Designing an antibody Fv against a Lactobacillus PTS EIIA type-4 domain-containing protein

Target sequence: MSQFIIATHSYLADGYKNSINFFNSTITNVHFINAYVDEQKNFAEELKSLLDKFKSEQVIILTDMPGGSVNKEALNLIKDYDCKVVSGINLSLVLELVMNTDNKISDETIKTAVDQARNQIVFINDLLKGDDLDD

Starting Fv: VH: EVQLVESGGGLVQPGGSLRLSCAASGFPLRAYFIHWVRQSPGKGLEWVARIYPIEGTTRYADSVKGRFTISADTSKNTAYLQMNSLRAEDTAIYYCSRGSFALPFYFVYWGQGTLVTVSS VL: DIQMTQSPILLSASVGDRVTITCRASQDVRNLLAWYQQRTNGSPRLLIYSANRLQSGVPSRFSGSRSGTDFTLTISSLQPEDEADYYCQQVFSLPYTFGAGTKVEIK

Predicted starting complex, target first:
């Protein structure tokens, strides 16, 4: 089963944990890092520890934004581990990926999920035709 | 593995009733939009009903409104279509289908279908 | 209700041919259009979503396009396993309506 690591600046990862549990309380293959909230913890060491624990499995790292140090540390570890990194996540992307129970998720599946999730970022005021807001 | 298995189809007289089941496995049914879609030689593919179990909301095609009821039992991971006051034009293969979180109204997964025949 | 008009109803082609199926919506549906494949005795299968996006696991010879309310499904090089019925569907507004279908046969 693929393993997921949600890593964010501050407590955003805990927000995803609560939302994931709301939709499916039985998920066990998702792990969470709230970076820079505990001065006694090093994010890079925490991430590496999880990657070492799951070294024989596919790991997909989900980060909040592509330009930050969280994402940079994840990228530094790609060369040493069989892992994928997806950044700029939203709720629909996270749920779509973590609900996938496949042992190995293809790059094409990841790219498709990313493309679909981009379409969930909309300026709703542009959709103010009655039919679009019916639900 | 995502699976949807329909059952409960059969032969029924006009004015009769039938309850279809859609047994879901590999995902928590409560978290997804679930649809019934039917297919007949005369009308082709036709969307019938939708339920979103986590919010408890339903929608129906005009042709079945007031006669059909979609429901879900999340403890059994199963959706249902209660069909009352059946008419000959309701004769079709009935599929259940699931969307995804990004594509809730697209029919991403389909069951194998169950045949309903309404005839004297 | 939004009507979806598909053409042709029947298409006969050889392996390797480029095949084009057209679908017209009776009103603007944005890019909220799907294409489905249904093989004999099978259930429908999603091929294309959002008019031109390829669903995971679908061969790259399938593509979709939009020009206003006209939508096109293209198979760039027809294969034997592509013999099927093809349906368009709008997901813009309830009720979600389908085209009547196009049967693709191998010569």
């Amino acid at each position: 089963m693929s393993q997921f690591i949600i890593a964010t600046h501050s407590y955003l990862a805990d927000g995803y944990k609560n939302s994931i549990n709301f939709f499916n309380s039985t998920i066990t293959n998702v792990h969470f890092i709230n970076a820079y909230v505990d001065e006694q913890k090093n994010f890079a060491e925490e991430l590496k520890s999880l990657l070492d624990k799951f070294k024989s499995e596919q790991v997909i790292i989900l980060t909040d934004m592509p330009g930050g140090s969280v994402n940079k540390e994840a990228l530094n570890l790609i060369k040493d581990y069989d892992c994928k990194v997806v950044s700029g996540i939203n709720l629909s992307l996270v749920l779509e990926l973590v609900m996938n129970t496949d042992n190995k998720i293809s790059d094409e599946t990841i790219k498709t999920a990313v493309d679909q999730a981009r379409n969930q970022i909309v300026f709703i005021n542009d959709l103010l035709k009655g039919d679009d807001l019916d639900d | 593995e995502v699976q949807l298995v329909e059952s409960g189809g059969g032969l029924v007289q006009p004015g009769g009733s039938l309850r279809l089941s859609c047994a879901a496995s590999g995902f928590p049914l409560r978290a997804y939009f679930i649809h019934w879609v039917r297919q007949s030689p005369g009308k082709g593919l036709e969307w019938v009903a939708r339920i979103y179990p986590i919010e408890g909301t339903t929608r129906y095609a005009d042709s079945v409104k007031g006669r059909f009821t979609i429901s879900a039992d999340t403890s059994k991971n199963t959706a249902y279509l209660q069909m009352n006051s059946l008419r000959a034009e309701d004769t079709a293969i009935y599929y259940c289908s699931r969307g995804s979180f990004a594509l809730p109204f697209y029919f991403v997964y389909w069951g194998q279908g169950t045949l309903v025949t309404v005839s004297s | 209700d939004i009507q979806m008009t598909q053409s042709p109803i029947l298409l006969s082609a050889s392996v390797g041919d480029r095949v084009t199926i057209t679908c017209r919506a009776s009103q603007d549906v944005r890019n909220l259009l799907a294409w489905y494949q249904q093989r004999t005795n099978g259930s429908p299968r999603l091929l294309i979503y959002s008019a031109n996006r390829l669903q995971s696991g679908v061969p790259s010879r399938f593509s979709g396009s939009r020009s206003g309310t006209d939508f096109t499904l293209t198979i760039s090089s027809l294969q034997p396993e592509d013999e099927a019925d093809y349906y368009c569907q709008q997901v813009f507004s309830l009720p979600y309506t389908f085209g009547a279908g196009t049967k693709v046969e191998i010569k």

Numbering is sequential along each chain. H: and L: mark the binder's heavy and light chains, and unprefixed residues belong to the target. All structures and binding effects here are computed, not measured.

The site combines a helical surface, including Phe23, Glu96 and Gln116, with an acidic tail from Asp131 to Asp135. Initially, CDR-H3 lies against the helices, CDR-L2 meets Asp115 and Gln116, and CDR-H2 reaches Phe22, Phe23 and Asp135. Each step is compared with the incumbent, the best design so far.

What follows from H:Ala102 to Leu in CDR-H3 and L:Phe92 to Leu in CDR-L3? A large predicted gain. Alanine meets only Gln116 and Gln120, whereas leucine keeps the backbone hydrogen bond to Gln120 and also reaches Ser92, Leu93, Glu96, Ala113 and Ala117, apparently filling a partly nonpolar hollow. L:92 skims Asp131 and Asp132 either way. The contacts point to H:102, though its effect is not isolated. Both replacements enter the incumbent.

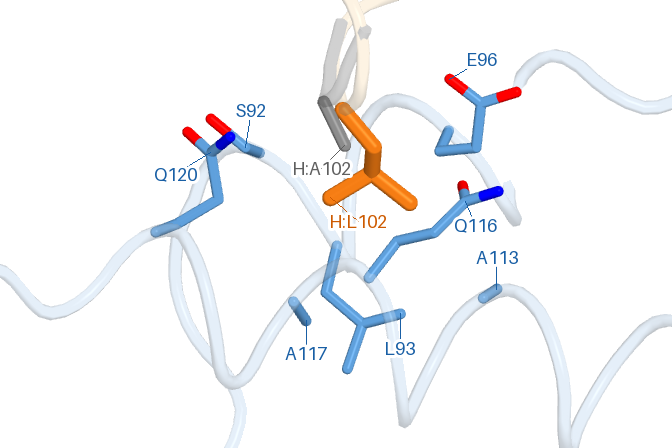
H:Ala102 to Leu beside Leu93, Ala113 and Gln116, with the old side chain gray, the new one orange and target residues blue. These views use one predicted model apiece and draw its polar contacts as dashes; the text counts only contacts that most of the models share.

How do H:Arg50 to Asn in CDR-H2 and L:Tyr49 to Ser in the framework fare? They come out behind in the prediction. Neutral asparagine gives up a salt bridge to Asp135, and H:Arg59 loses its own. Serine seems too short to reproduce tyrosine's packing and hydrogen bond with Gln116. The incumbent stays.

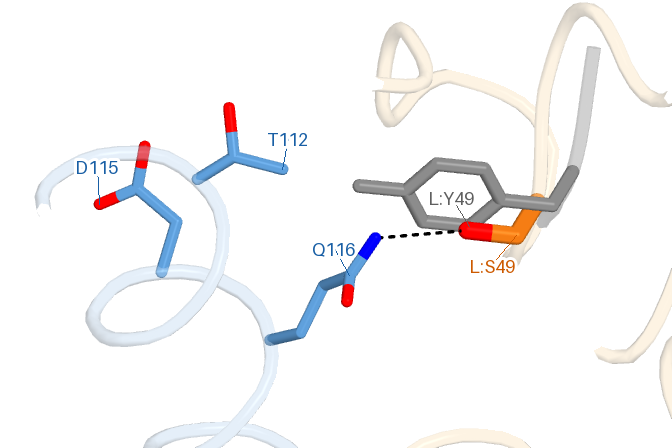
L:Tyr49 to Ser near Asp115 and Gln116.

What about H:Tyr52 to Asp, H:Phe105 to Ile and L:Leu32 to Val? The set is expected to hurt and is dropped. In CDR-H3, isoleucine loses the ring's packing against Asp134. Aspartate forfeits a faint touch on Phe23 and adds negative charge near an acidic target. L:32, in CDR-L1, makes no lasting contact in either form.

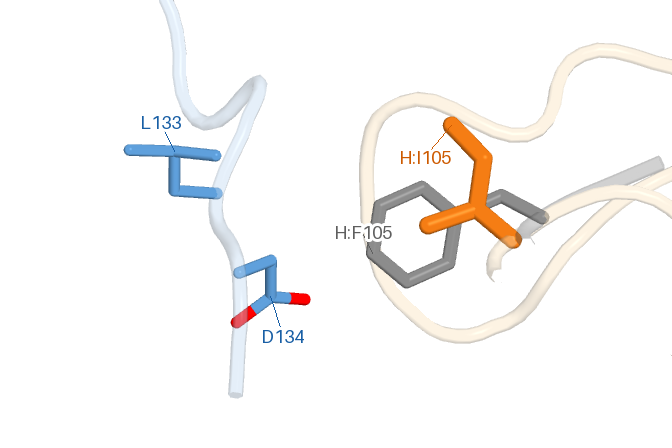
H:Phe105 to Ile near Leu133 and Asp134.

What happens with H:Leu102 to Tyr and L:Leu32 to Gly? The result is a large predicted loss, and the incumbent holds. No reliable bound arrangement emerges, so the new contacts are unknown. Tyrosine may be too bulky for leucine's hollow, while glycine could loosen CDR-L1.

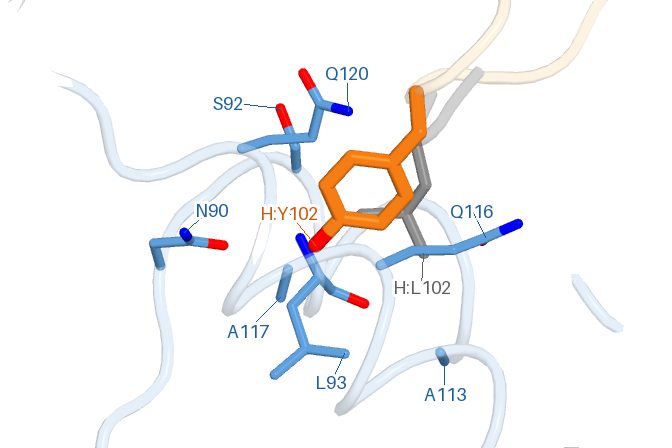
H:Leu102 to Tyr among Ser92, Leu93 and Gln116.

And if H:Leu102 to Tyr accompanies L:Arg30 to Trp? This pair also falls far behind in the prediction, without a dependable placement. It removes a CDR-L1 arginine that rests on Leu127 and hydrogen-bonds to its backbone. Tyrosine is the shared suspect in these two losses, but neither tests it alone.

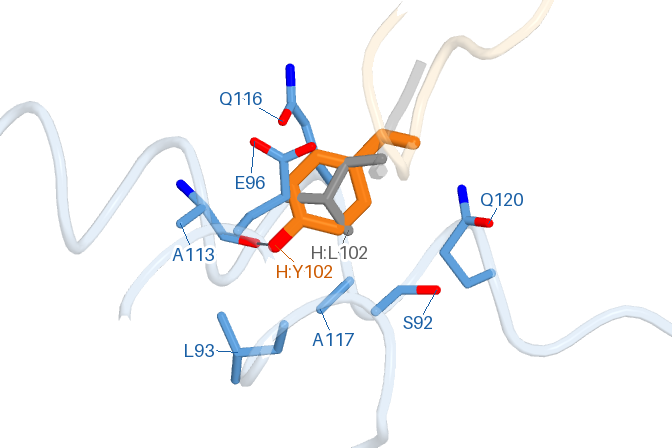
H:Leu102 to Tyr among Leu93, Glu96 and Ala117.

What comes of H:Tyr32 to Val in CDR-H1 with H:Leu102 to Ile? The pair is predicted to be very harmful, and the modelled complex is uncertain. Isoleucine matches leucine in size but branches nearer the backbone, which may fit the hollow poorly. H:Tyr32 only grazes Met99, though it could support neighboring loops. Neither replacement is kept.

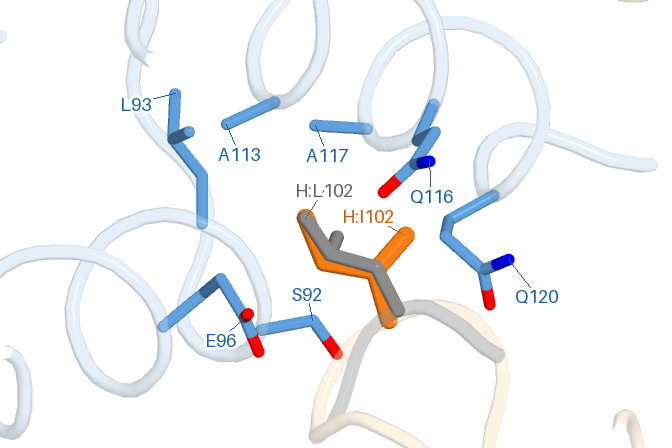
H:Leu102 to Ile among Leu93, Ala113 and Gln116.

Where do H:Tyr52 to Phe, H:Arg59 to Asn and H:Leu102 to Ser leave the design? Behind the incumbent in the prediction. Serine hydrogen-bonds to Ser92 but abandons much of leucine's packing. Both H:59 and H:Arg50 lose their salt bridges to Asp135, while H:52 still brushes Phe23. New light-chain hydrogen bonds to Asn119 and Gln116 apparently cannot compensate.

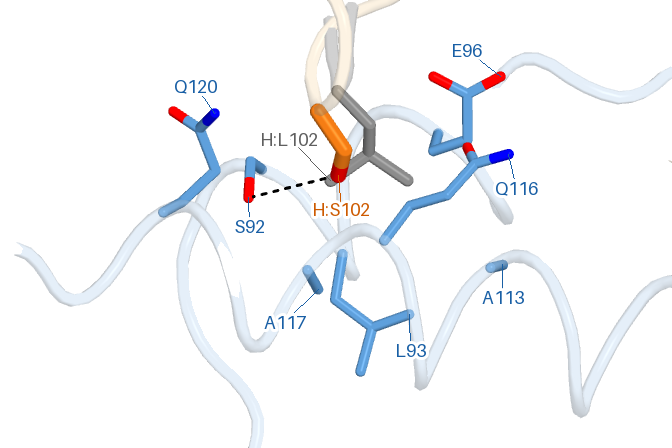
H:Leu102 to Ser near Ser92, Gln116 and Gln120.

How does CDR-H3 respond to H:Phe101 to Tyr and H:Phe105 to Thr? A large loss is predicted, with no trustworthy pose, so both are discarded. H:Phe101 nestles against Phe23, Ser92, Leu95, Glu96 and Met99, a largely nonpolar patch where an added hydroxyl may be costly to bury. Threonine also removes the ring lying against Asp134.

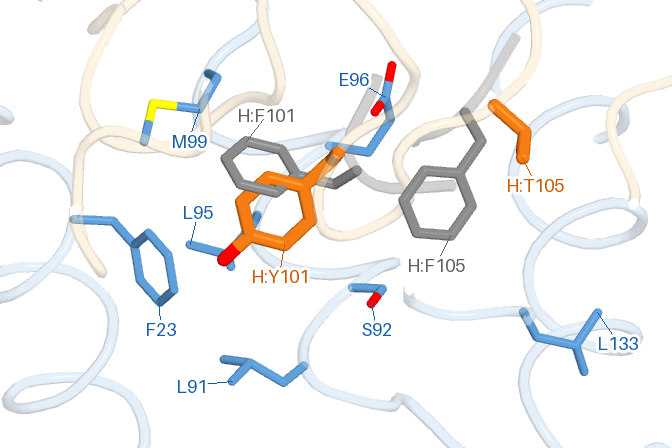
H:Phe101 to Tyr and H:Phe105 to Thr, laid onto the incumbent's pose near Phe23, Leu95, Met99 and Leu133.

What is the effect of L:Arg53 to Ser in CDR-L2 and L:Ser93 to Leu in CDR-L3? They are predicted to be harmless, with about no change. The salt bridge to Asp115 disappears, leucine settles against Asp131, and H:Phe101 gains a backbone hydrogen bond to Ser92. These effects may cancel, or each may be small. The incumbent remains.

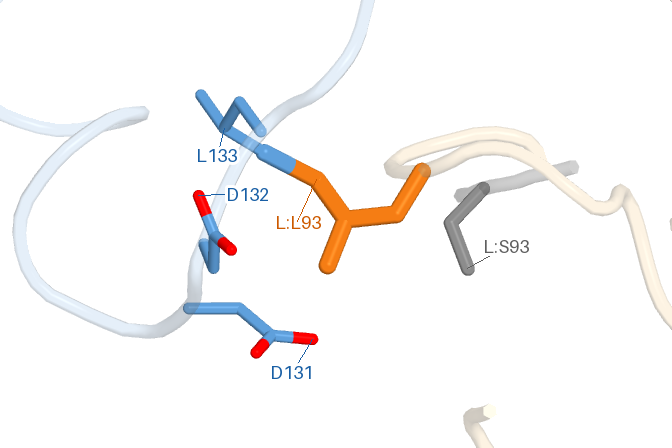
L:Ser93 to Leu beside Asp131 and Asp132.

How about H:Tyr52 to Phe, H:Ser100 to Phe and H:Phe105 to Tyr? They are expected to hurt badly and are set aside. The prediction offers no credible pose to explain why. A ring replacing the small serine near Glu96 might crowd CDR-H3, but the hydroxyl removed near Phe23 or added near Asp134 could also matter.

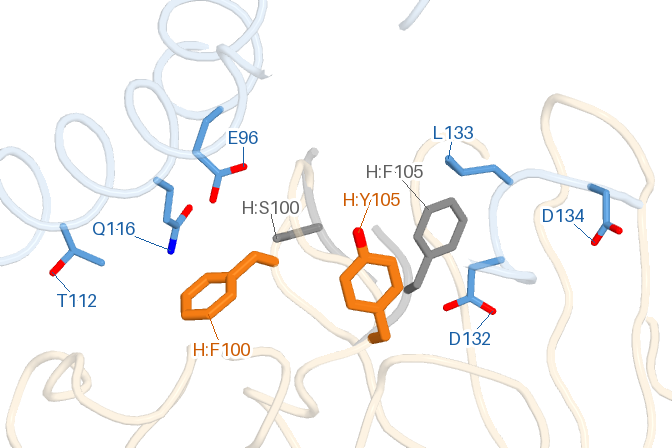
H:Ser100 to Phe and H:Phe105 to Tyr, with Glu96, Gln116 and Asp134.

What do H:Leu102 to His and L:Arg30 to Thr bring? A large predicted loss, leaving the incumbent in place. Histidine retains leucine's neighbors and adds hydrogen bonds to Ser92 and Gln116, but burying a polar ring may cost more than those bonds repay. Threonine also loses Leu127, and H:Leu103 slips off Gln116.

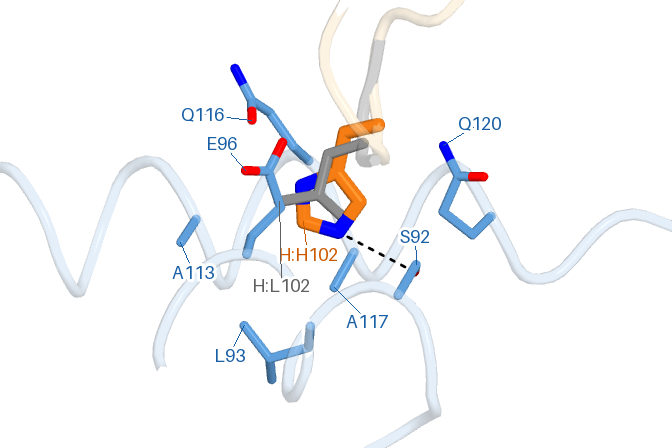
H:Leu102 to His among Ser92, Leu93 and Gln116.

Where do H:Leu103 to His and H:Phe105 to Ile land? They come out behind in the prediction and are not retained. Histidine keeps the packing on Gln116 and adds a hydrogen bond, while isoleucine scarcely reaches Asp134. Losing the ring may outweigh the new bond, or histidine may itself be unfavorable.

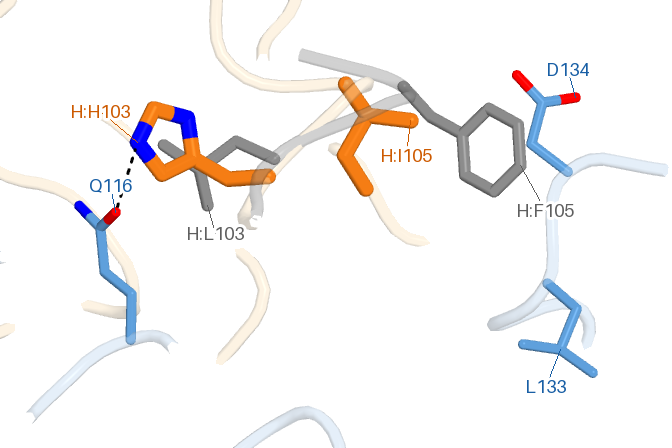
H:Leu103 to His and H:Phe105 to Ile near Gln116 and Asp134.

What results from H:Ser100 to Thr and L:Leu94 to Lys? The pair is predicted to be helpful. Threonine, just a methyl group larger, rests against Glu96, which serine only skims. In CDR-L3, lysine forms a salt bridge to Asp135 where leucine has no stable contact, plausibly suiting the tail's charge. The pose shifts, breaking the H:Arg50 salt bridge and the H:Phe105 contact with Asp134. Both replacements join the incumbent.

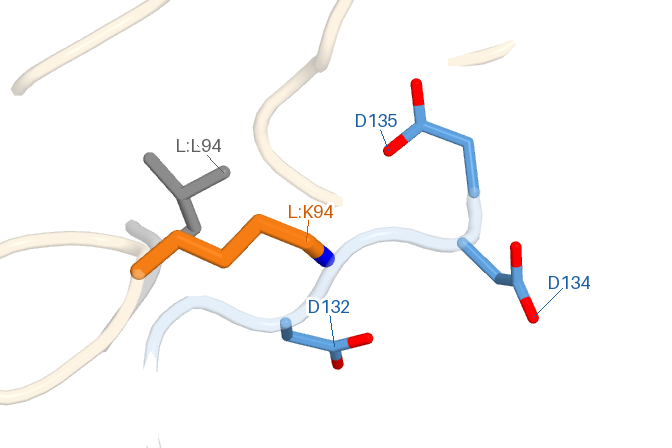
L:Leu94 to Lys near Asp132, Asp134 and Asp135.

How do H:Ile54 to Val, L:Leu32 to Tyr and L:Tyr96 to Trp fare? They give a predicted gain, and all are kept. Valine preserves CDR-H2's packing on Phe22 and Phe23. The larger light-chain residues make contacts their predecessors lack, tyrosine with Leu133 and tryptophan with Asp134. H:Phe105 now lies against both, and H:Arg50 forms a salt bridge to Asp134. The rings seem to cradle the tail, although no replacement can be credited individually.

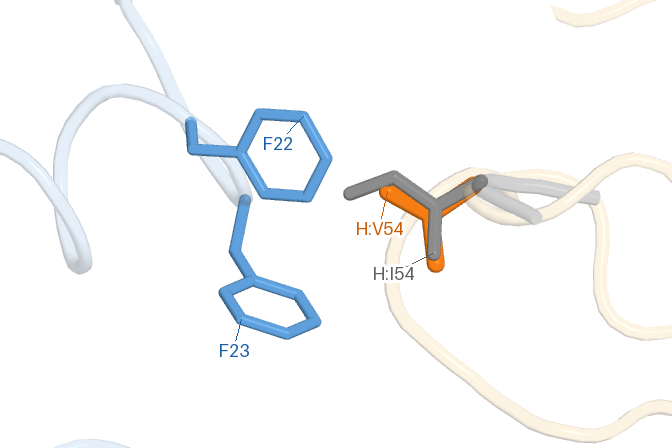
H:Ile54 to Val beside Phe22 and Phe23.

This design is the overall best, far ahead of the start in the prediction and with a confidently modelled interface. It carries H:Val54, H:Thr100, H:Leu102, L:Tyr32, L:Leu92, L:Lys94 and L:Trp96.

Final Fv: VH: EVQLVESGGGLVQPGGSLRLSCAASGFPLRAYFIHWVRQSPGKGLEWVARIYPVEGTTRYADSVKGRFTISADTSKNTAYLQMNSLRAEDTAIYYCSRGTFLLPFYFVYWGQGTLVTVSS VL: DIQMTQSPILLSASVGDRVTITCRASQDVRNYLAWYQQRTNGSPRLLIYSANRLQSGVPSRFSGSRSGTDFTLTISSLQPEDEADYYCQQVLSKPWTFGAGTKVEIK

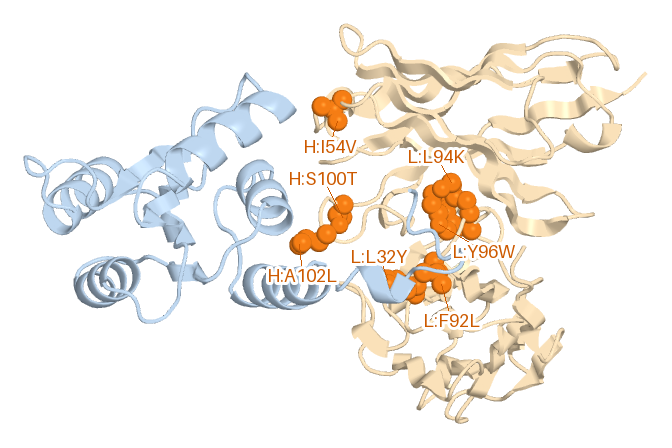
The final complex, with the target pale blue, the binder pale orange and side chains that differ from the start as orange spheres.

Against the helices, the predictions favor nonpolar anchors: phenylalanine at H:101 by Phe23, Leu95 and Met99, and leucine at H:102 between Ser92, Ala113 and Gln116. They also favor keeping L:Tyr49 on Gln116 and L:Arg30 on Leu127. At the tail, they favor positive charge from H:Arg50 and L:Lys94, with rings at H:105, L:32 and L:96 against Leu133 and Asp134. They argue against polar, aromatic or beta-branched residues at H:102, a ring at H:100, an added hydroxyl at H:101, and shrinking H:Phe105. Since replacements always come in groups, each preference for a single position remains an inference.